Biochemist: The target is a type II toxin-antitoxin system RelE/ParE family toxin from Phenylobacterium.

Target sequence: MSWEVRRTRRAEADLVDIWIYIAADSPAAAERVILKLEAAEGRLAEFPEMAPLREDLLPGVRAWAVGDYLIFYRVEPDAVEILRILHGARDLDDLIGG

Starting antibody Fv, numbered sequentially along each chain: VH: QVQLVQSGAEVKETGESLNISCKVSGNLFIIDDNSWVRQMPGNGLEWMGRILPLFSYTNYRPSFQGHVTISADKSTSTAYLQWRSLKASDTAMYYCARENFEPSSRYGSVYYIDIWGQGTMVTVSS VL: EIVMTQSPLTLPVTPGAPASISCRSSQSLLDGFVHNYVDWYLQKPGQSPQLLIYLDSKRASGVPDRFSGSGSGTDFTLKISRVEAEDVGVYYCMQDDDHIDFGQGTRLEIK

In silico complex, binder last:
């Protein structure tokens, strides 16, 4: 039984931000990256516990790497909840430093 | 300046279908979310769902899932709210609302509703 | 789903007096890693809602500085330092996690 993928508002905004950043140079490249991230979300819904826990961030939070991006999510009773999707070198430093 | 212009008032009977529209002008439609909000007579605001046209993502409040369909046409910058079979309890004012994308807020990239349509009154009689 | 509870539901105010509206979320919006926020809307009689305060405390364009928002976690407040006749209407708090949840509304009335 696969879990539903549910995105927080912040995760949805993260995807739009990723698209805008890449699409400034290549809309086609942006689409490919979004599709890759969406496919990864689907795999997390199939195997909710495959990513390692990052409880240093929040209780129950897991992180999964997709290229230069990290998908942060939590397992709920009937869904994987996508919390954030951040660029590891670009966005995580800003989040940690802020 | 961004404007949301909704289709006109509707008077319908129970069991009929209905499609109301919200045309967005003056902005880049595909990256902004479009929400629909119901206000029953004498009552507060009730969010129904939204669509992000960029990725065709829809999100519904569970009580509306399956009763209404939210869609968007990127080529006309128009969002739609559709019923296959109206109920008398669907009598209400329906607002569309634009959720603006702000990439550099103090919280990072965020959305917030900043502009509302004028509303579409739907009256459903038995 | 997050329940947003407003108080009071009806707020009669003398012109020129301060007003305060409380909004409480059923769970914390402060999530360390994911910071959610509260927005405030005013629906004047016969009109569409309009944005007053967003991101907890930022005033929307054209909103007078007598309006202020504050709070975090579960407790949020909208304050009007001096109520004017044009402030009559229903005030809604709102949060957006994966679903938008409005408070039940506070009707501000001039007495």
């Amino acid at each position: 039984m696969s879990w539903e993928v549910r995105r927080t508002r912040r995760a949805e905004a993260d995807l739009v931000d990723i698209w805008i950043y890449i699409a400034a140079d290549s809309p086609a490249a942006a689409e490919r990256v979004i599709l890759k991230l969406e496919a990864a979300e689907g795999r997390l819904a199939e195997f909710p516990e495959m990513a390692p826990l990052r409880e240093d961030l929040l209780p129950g939070v897991r992180a999964w790497a997709v290229g230069d991006y990290l998908i942060f999510y939590r397992v709920e009773p009937d869904a994987v909840e996508i919390l954030r999707i951040l660029h590891g070198a670009r966005d995580l430093d800003d989040l940690i430093g802020g | 300046q961004v404007q949301l212009v909704q289709s006109g008032a509707e008077v319908k009977e129970t069991g009929e279908s209905l499609n109301i529209s919200c045309k967005v002008s003056g902005n880049l439609f595909i990256i902004d979310d479009n929400s629909w909000v119901r206000q029953m007579p004498g009552n507060g605001l009730e969010w129904m769902g939204r669509i992000l046209p960029l990725f065709s993502y829809t999100n519904y409040r569970p009580s509306f899932q399956g009763h209404v369909t939210i869609s968007a046409d990127k080529s006309t910058s128009t969002a739609y709210l559709q019923w296959r079979s109206l109920k008398a309890s669907d009598t209400a004012m329906y607002y569309c609302a634009r959720e603006n994308f702000e990439p550099s807020s103090r919280y990072g990239s965020v959305y917030y509703i900043d502009i509302w349509g004028q509303g579409t009154m739907v009256t459903v009689s038995s | 789903e997050i329940v947003m509870t407003q108080s009071p539901l009806t707020l009669p105010v003398t012109p020129g007096a301060p007003a305060s509206i409380s909004c409480r979320s059923s769970q914390s919006l402060l999530d360390g890693f994911v910071h959610n926020y509260v927005d405030w809307y005013l629906q004047k009689p016969g009109q569409s809602p309009q944005l007053l305060i967003y991101l907890d405390s930022k005033r929307a364009s054209g909103v007078p500085d007598r309006f202020s928002g504050s709070g975090s976690g579960t407790d949020f407040t909208l304050k009007i330092s001096r109520v004017e006749a044009e402030d009559v209407g229903v005030y809604y708090c709102m949060q957006d996690d994966d679903h938008i949840d409005f408070g039940q509304g506070t009707r501000l009335e001039i007495k």

Structural biologist: All structures and binding effects here are computed, not measured.

Biochemist: I'm tempted to drop VH F55Y + VH Y57M. Would I miss a better binder?

Structural biologist: No, predicted binding declines sharply. In the parent sequence, VH F55 sits against the target's hydrophobic L15, V16, W19 and I34, while VH Y57 hydrogen-bonds to target R7 and E38. The variant cannot be placed reliably, so its contacts are unknown.

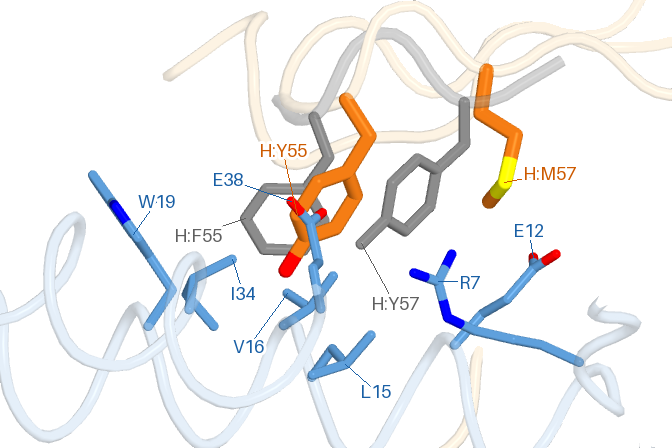
VH F55Y + VH Y57M near target R7, W19 and E38, with old side chains gray, new ones orange and target residues blue. Only one of the repeated predictions is pictured each time, with dashes for its possible hydrogen bonds; the text follows the consensus of the predictions, so the two can differ.

Biochemist: Would swapping the parent sequence for VH Y57K + VL H35T improve our hit?

Structural biologist: No, it's a predicted setback. Lysine loses the tyrosine's hydrogen bonds and packing, only grazing target R7 and E12. VL 35 brushes target R10 either way, so I suspect the VH edit.

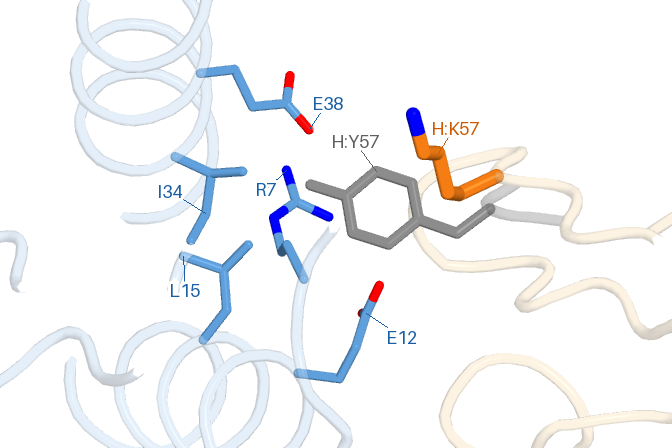
VH Y57K near target R7, E12 and E38.

Biochemist: How does predicted affinity change with VH S109Y + VL V34I?

Structural biologist: It falls. VH Y109 keeps a hydrogen bond to target D17 and adds packing, but VL I34 trades target R10 and R84 for T8. VL D97 also loses its backbone bond to target R9. The extra bulk may shift the fit.

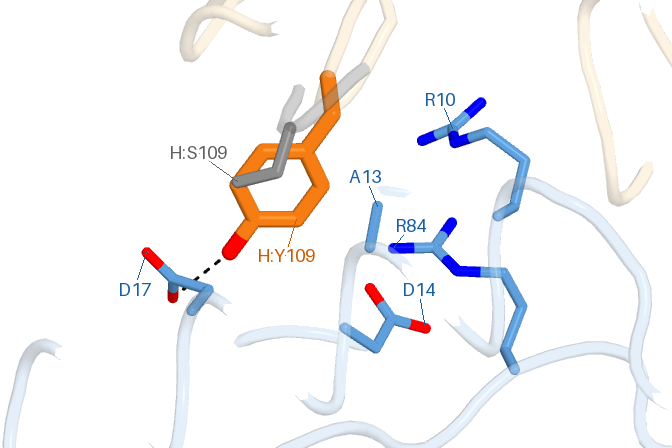
VH S109Y near target A13, D14 and D17.

Biochemist: Up, down or flat: how does VH L52M + VH Y111V affect binding?

Structural biologist: Far down, in the prediction. VH L52 originally rests on target E12 and V16, and VH Y111 on R9 and A13 of the same helix. Valine may be too short to replace the ring, but no dependable structure emerges to check.

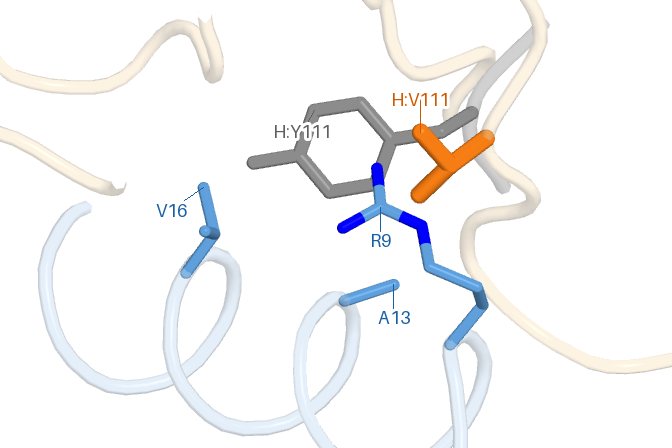
VH Y111V near target R9, A13 and V16.

Biochemist: Would VH Y111F + VL H35D be a step backward?

Structural biologist: Yes, modelled binding worsens. Phenylalanine keeps the packing against target R9 and A13, while VL D35 loses a faint contact with target R10. Elsewhere, VH F101 loses target V16 and I20, and VH S109 its bond to target D17. Either edit could be responsible.

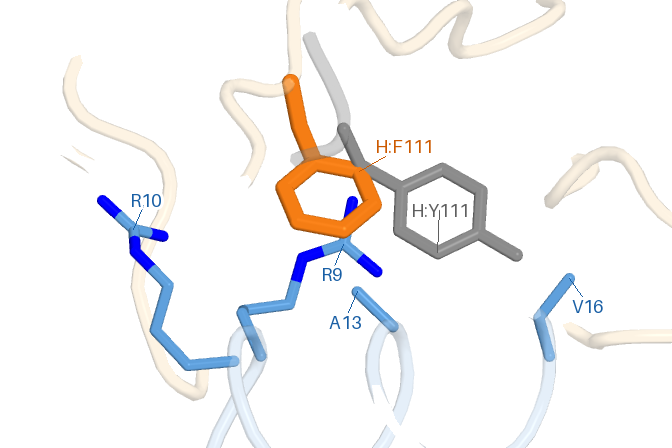
VH Y111F near target R9 and A13.

Biochemist: I need something at least as good as the parent sequence. Does VH S56D + VL D97Y clear that bar?

Structural biologist: Yes, it's predicted to surpass it, and both edits carry forward. VL Y97 removes a negative charge near target E81, packs against target T8 and E81, and hydrogen-bonds to R74 and E81, keeping the backbone bond to R9. That probably explains the gain, since VH 56 makes no stable contact either way, though the edits aren't separated.

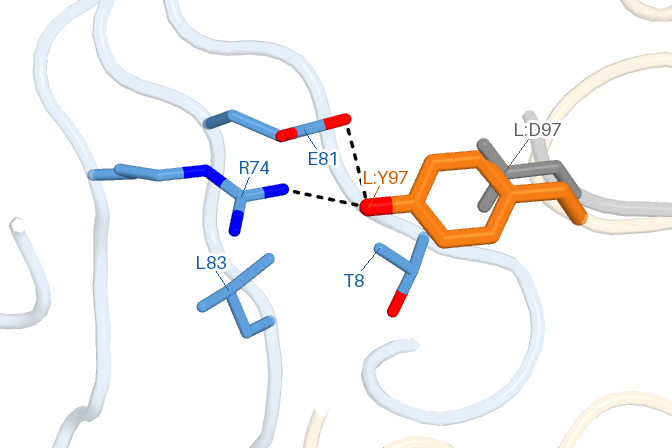
VL D97Y near target T8, R74 and E81.

Biochemist: Would I miss a better binder by dropping VL D96A + VL Y97L?

Structural biologist: No, expected binding declines steeply. Alanine removes the salt bridge to target R9, and leucine loses the tyrosine's packing and hydrogen bonds. Both new residues merely skim R9.

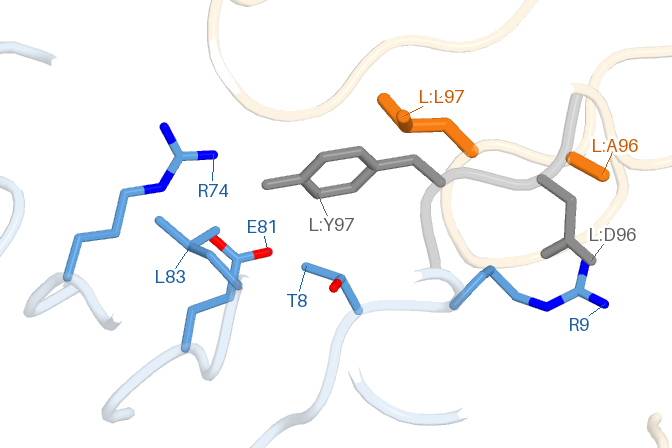
VL D96A + VL Y97L near target R9, R74 and E81.

Biochemist: Would switching to VH Y57L + VH G108L be an improvement?

Structural biologist: No, a large predicted setback. VH L57 cannot make the side-chain hydrogen bonds to target R7 and E38, and VH L108 loses glycine's backbone bond to target R10. Hydrophobicity alone seems a poor substitute for the tyrosine.

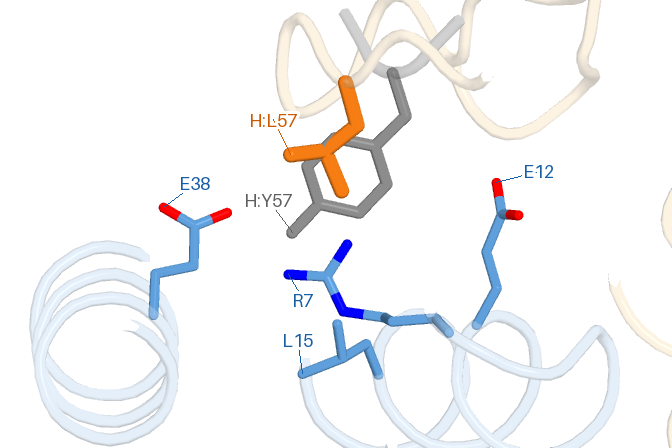
VH Y57L near target R7, L15 and E38.

Biochemist: Describe the change from VH I31L + VH R50T.

Structural biologist: Predicted affinity falls a long way. VH 31 moves from target V16 to I20. VH R50 lies against target R9 despite their like charges, whereas threonine hardly reaches it. That packing may outweigh the repulsion, but neither edit is isolated.

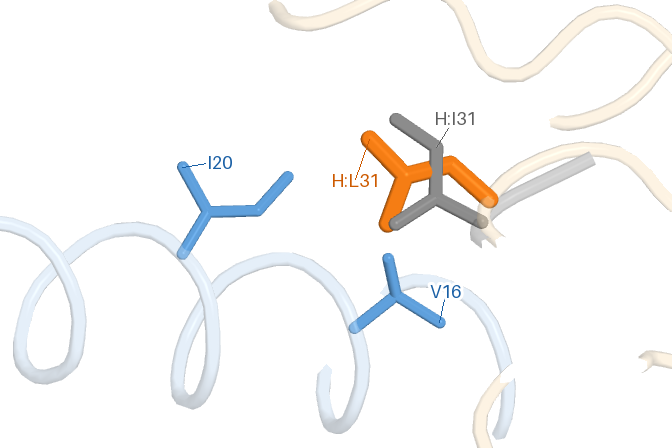
VH I31L near target V16 and I20.

Biochemist: Up, down or flat for VH Y57K + VH G108N?

Structural biologist: Sharply down, as computed. The edits replace the tyrosine bonded to target R7 and E38 and the glycine bonded to target R10. The resulting pose is too uncertain to interpret.

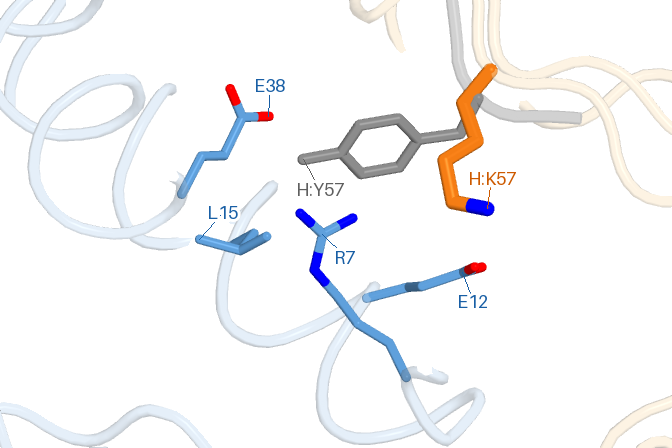
VH Y57K near target R7, L15 and E38.

Biochemist: Would VL F33Y + VL Y97L set this binder back?

Structural biologist: Yes, predicted binding worsens greatly. VL F33 contacts target L57, F72, R84 and L95; tyrosine shifts to L58, V61 and L83 and loses a backbone bond to R84. Its hydroxyl may suit this greasy patch poorly, but VL L97 also forfeits the bonds to target R9, R74 and E81.

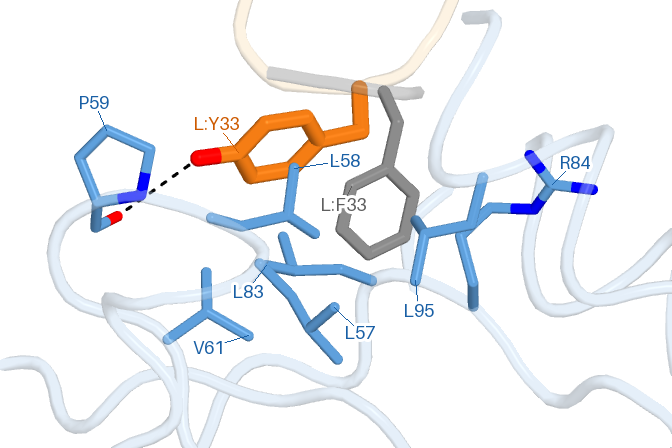
VL F33Y near target L57, L58, V61 and R84.

Biochemist: Does VH D33S + VL D98R at least match the parent sequence?

Structural biologist: Yes, it's predicted to bind better, so both edits are kept. VH S33 trades a salt bridge with target R9 for a hydrogen bond and removes a charge near target E12. VL R98 replaces an acid near target E81 and lies along target R6, R7 and T8, despite R6's like charge. Less repulsion between acids and more packing could both contribute.

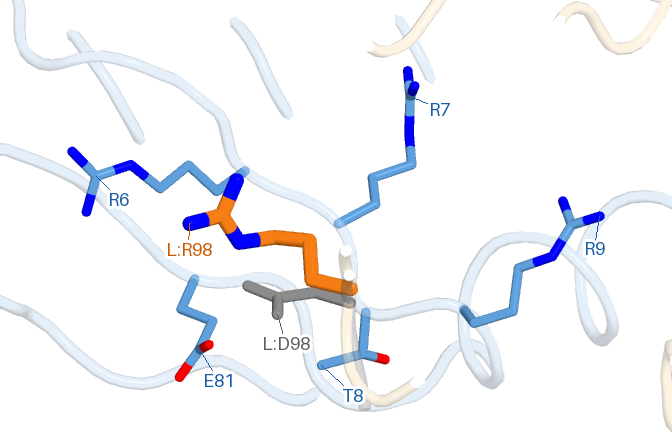
VL D98R near target R6, R7, T8 and E81.

Biochemist: If I drop VH F55H + VH Y111D, do I lose a better binder?

Structural biologist: No, modelled binding declines severely. Of phenylalanine's four hydrophobic partners, the more polar histidine retains only target I34. VH D111 gains a salt bridge to target R9 but loses A13. New salt bridges apparently cannot offset the lost contacts.

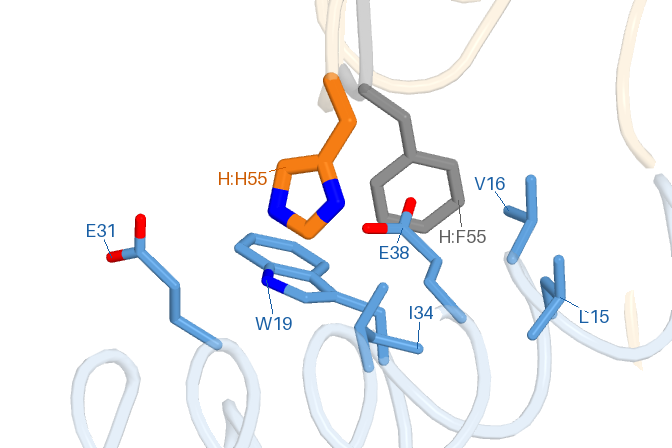
VH F55H near target L15, V16, W19 and I34.

Biochemist: Would swapping to VH L54I + VH S109E improve our hit?

Structural biologist: No, it's predicted to be a lateral change, so the parent sequence stays. VH I54 keeps target W19 but loses V16. VH E109 trades the hydrogen bond to target D17 for a backbone bond to R10, bringing its charge near D14 and D17. Gains and losses may cancel.

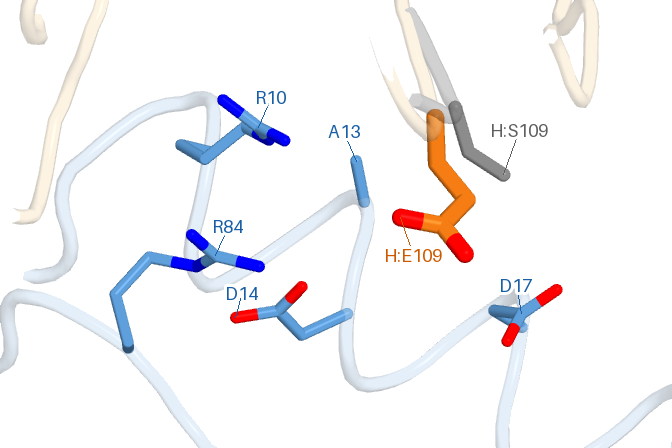
VH S109E near target R10, D14 and D17.

Biochemist: What happens to predicted affinity with VH G108D + VL H35R?

Structural biologist: It holds steady, and neither edit is kept. VL R35 preserves the backbone bond to target R10, and VH D108 adds a salt bridge to it. The contacts don't explain why that brings no gain.

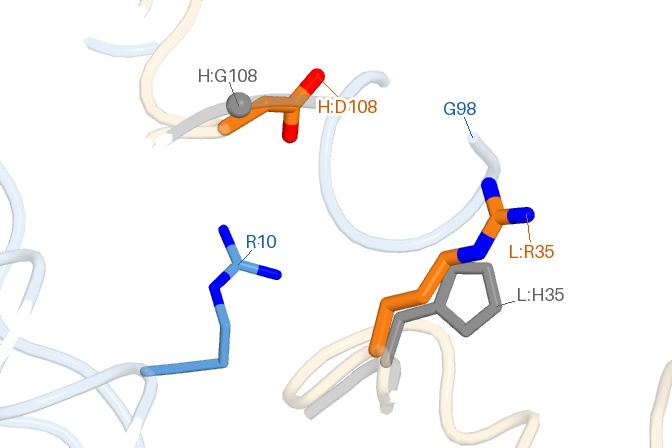
VH G108D + VL H35R near target R10 and G98.

Biochemist: Which design is best overall?

Structural biologist: The one carrying VH D33S + VH S56D + VL D97Y + VL D98R. It is predicted to bind far better than the start, with a confidently modelled interface.

Its sequence: VH: QVQLVQSGAEVKETGESLNISCKVSGNLFIIDSNSWVRQMPGNGLEWMGRILPLFDYTNYRPSFQGHVTISADKSTSTAYLQWRSLKASDTAMYYCARENFEPSSRYGSVYYIDIWGQGTMVTVSS VL: EIVMTQSPLTLPVTPGAPASISCRSSQSLLDGFVHNYVDWYLQKPGQSPQLLIYLDSKRASGVPDRFSGSGSGTDFTLKISRVEAEDVGVYYCMQDYRHIDFGQGTRLEIK

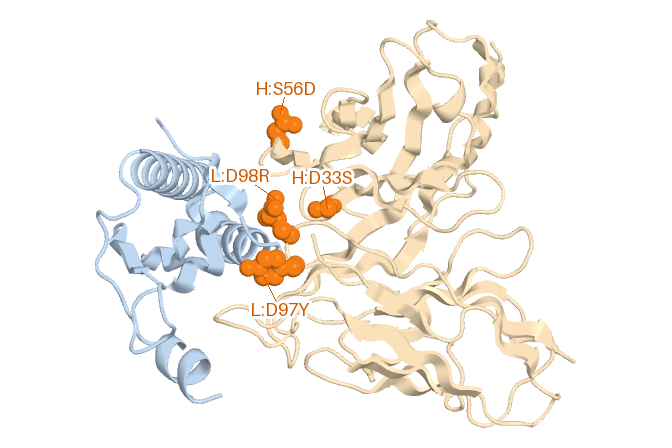
The final complex, with the target pale blue, the binder pale orange and side chains that differ from the start as orange spheres.

Biochemist: What does this target want from a binder?

Structural biologist: The predictions favor hydrophobic side chains along the target helix from A13 to I20: leucines at VH 52 and 54, phenylalanines at VH 55 and 101, and tyrosine at VH 111. VL F33 and VL V34 cover a second patch around target L83. Tyrosines at VH 57 and VL 97 combine packing with hydrogen bonds to target E38 and E81, respectively. Target R9 is held by the acids VH E99 and VL D96, alongside VH R50 and a small, polar VH S33, while the long VL R98 reaches target R6 to T8.

They disfavor acids facing target E12 or E81, replacing the interface aromatics, and removing the charge at VL 96. An extra salt bridge doesn't guarantee a gain. Because every step pairs two edits, these preferences for single positions remain inferences.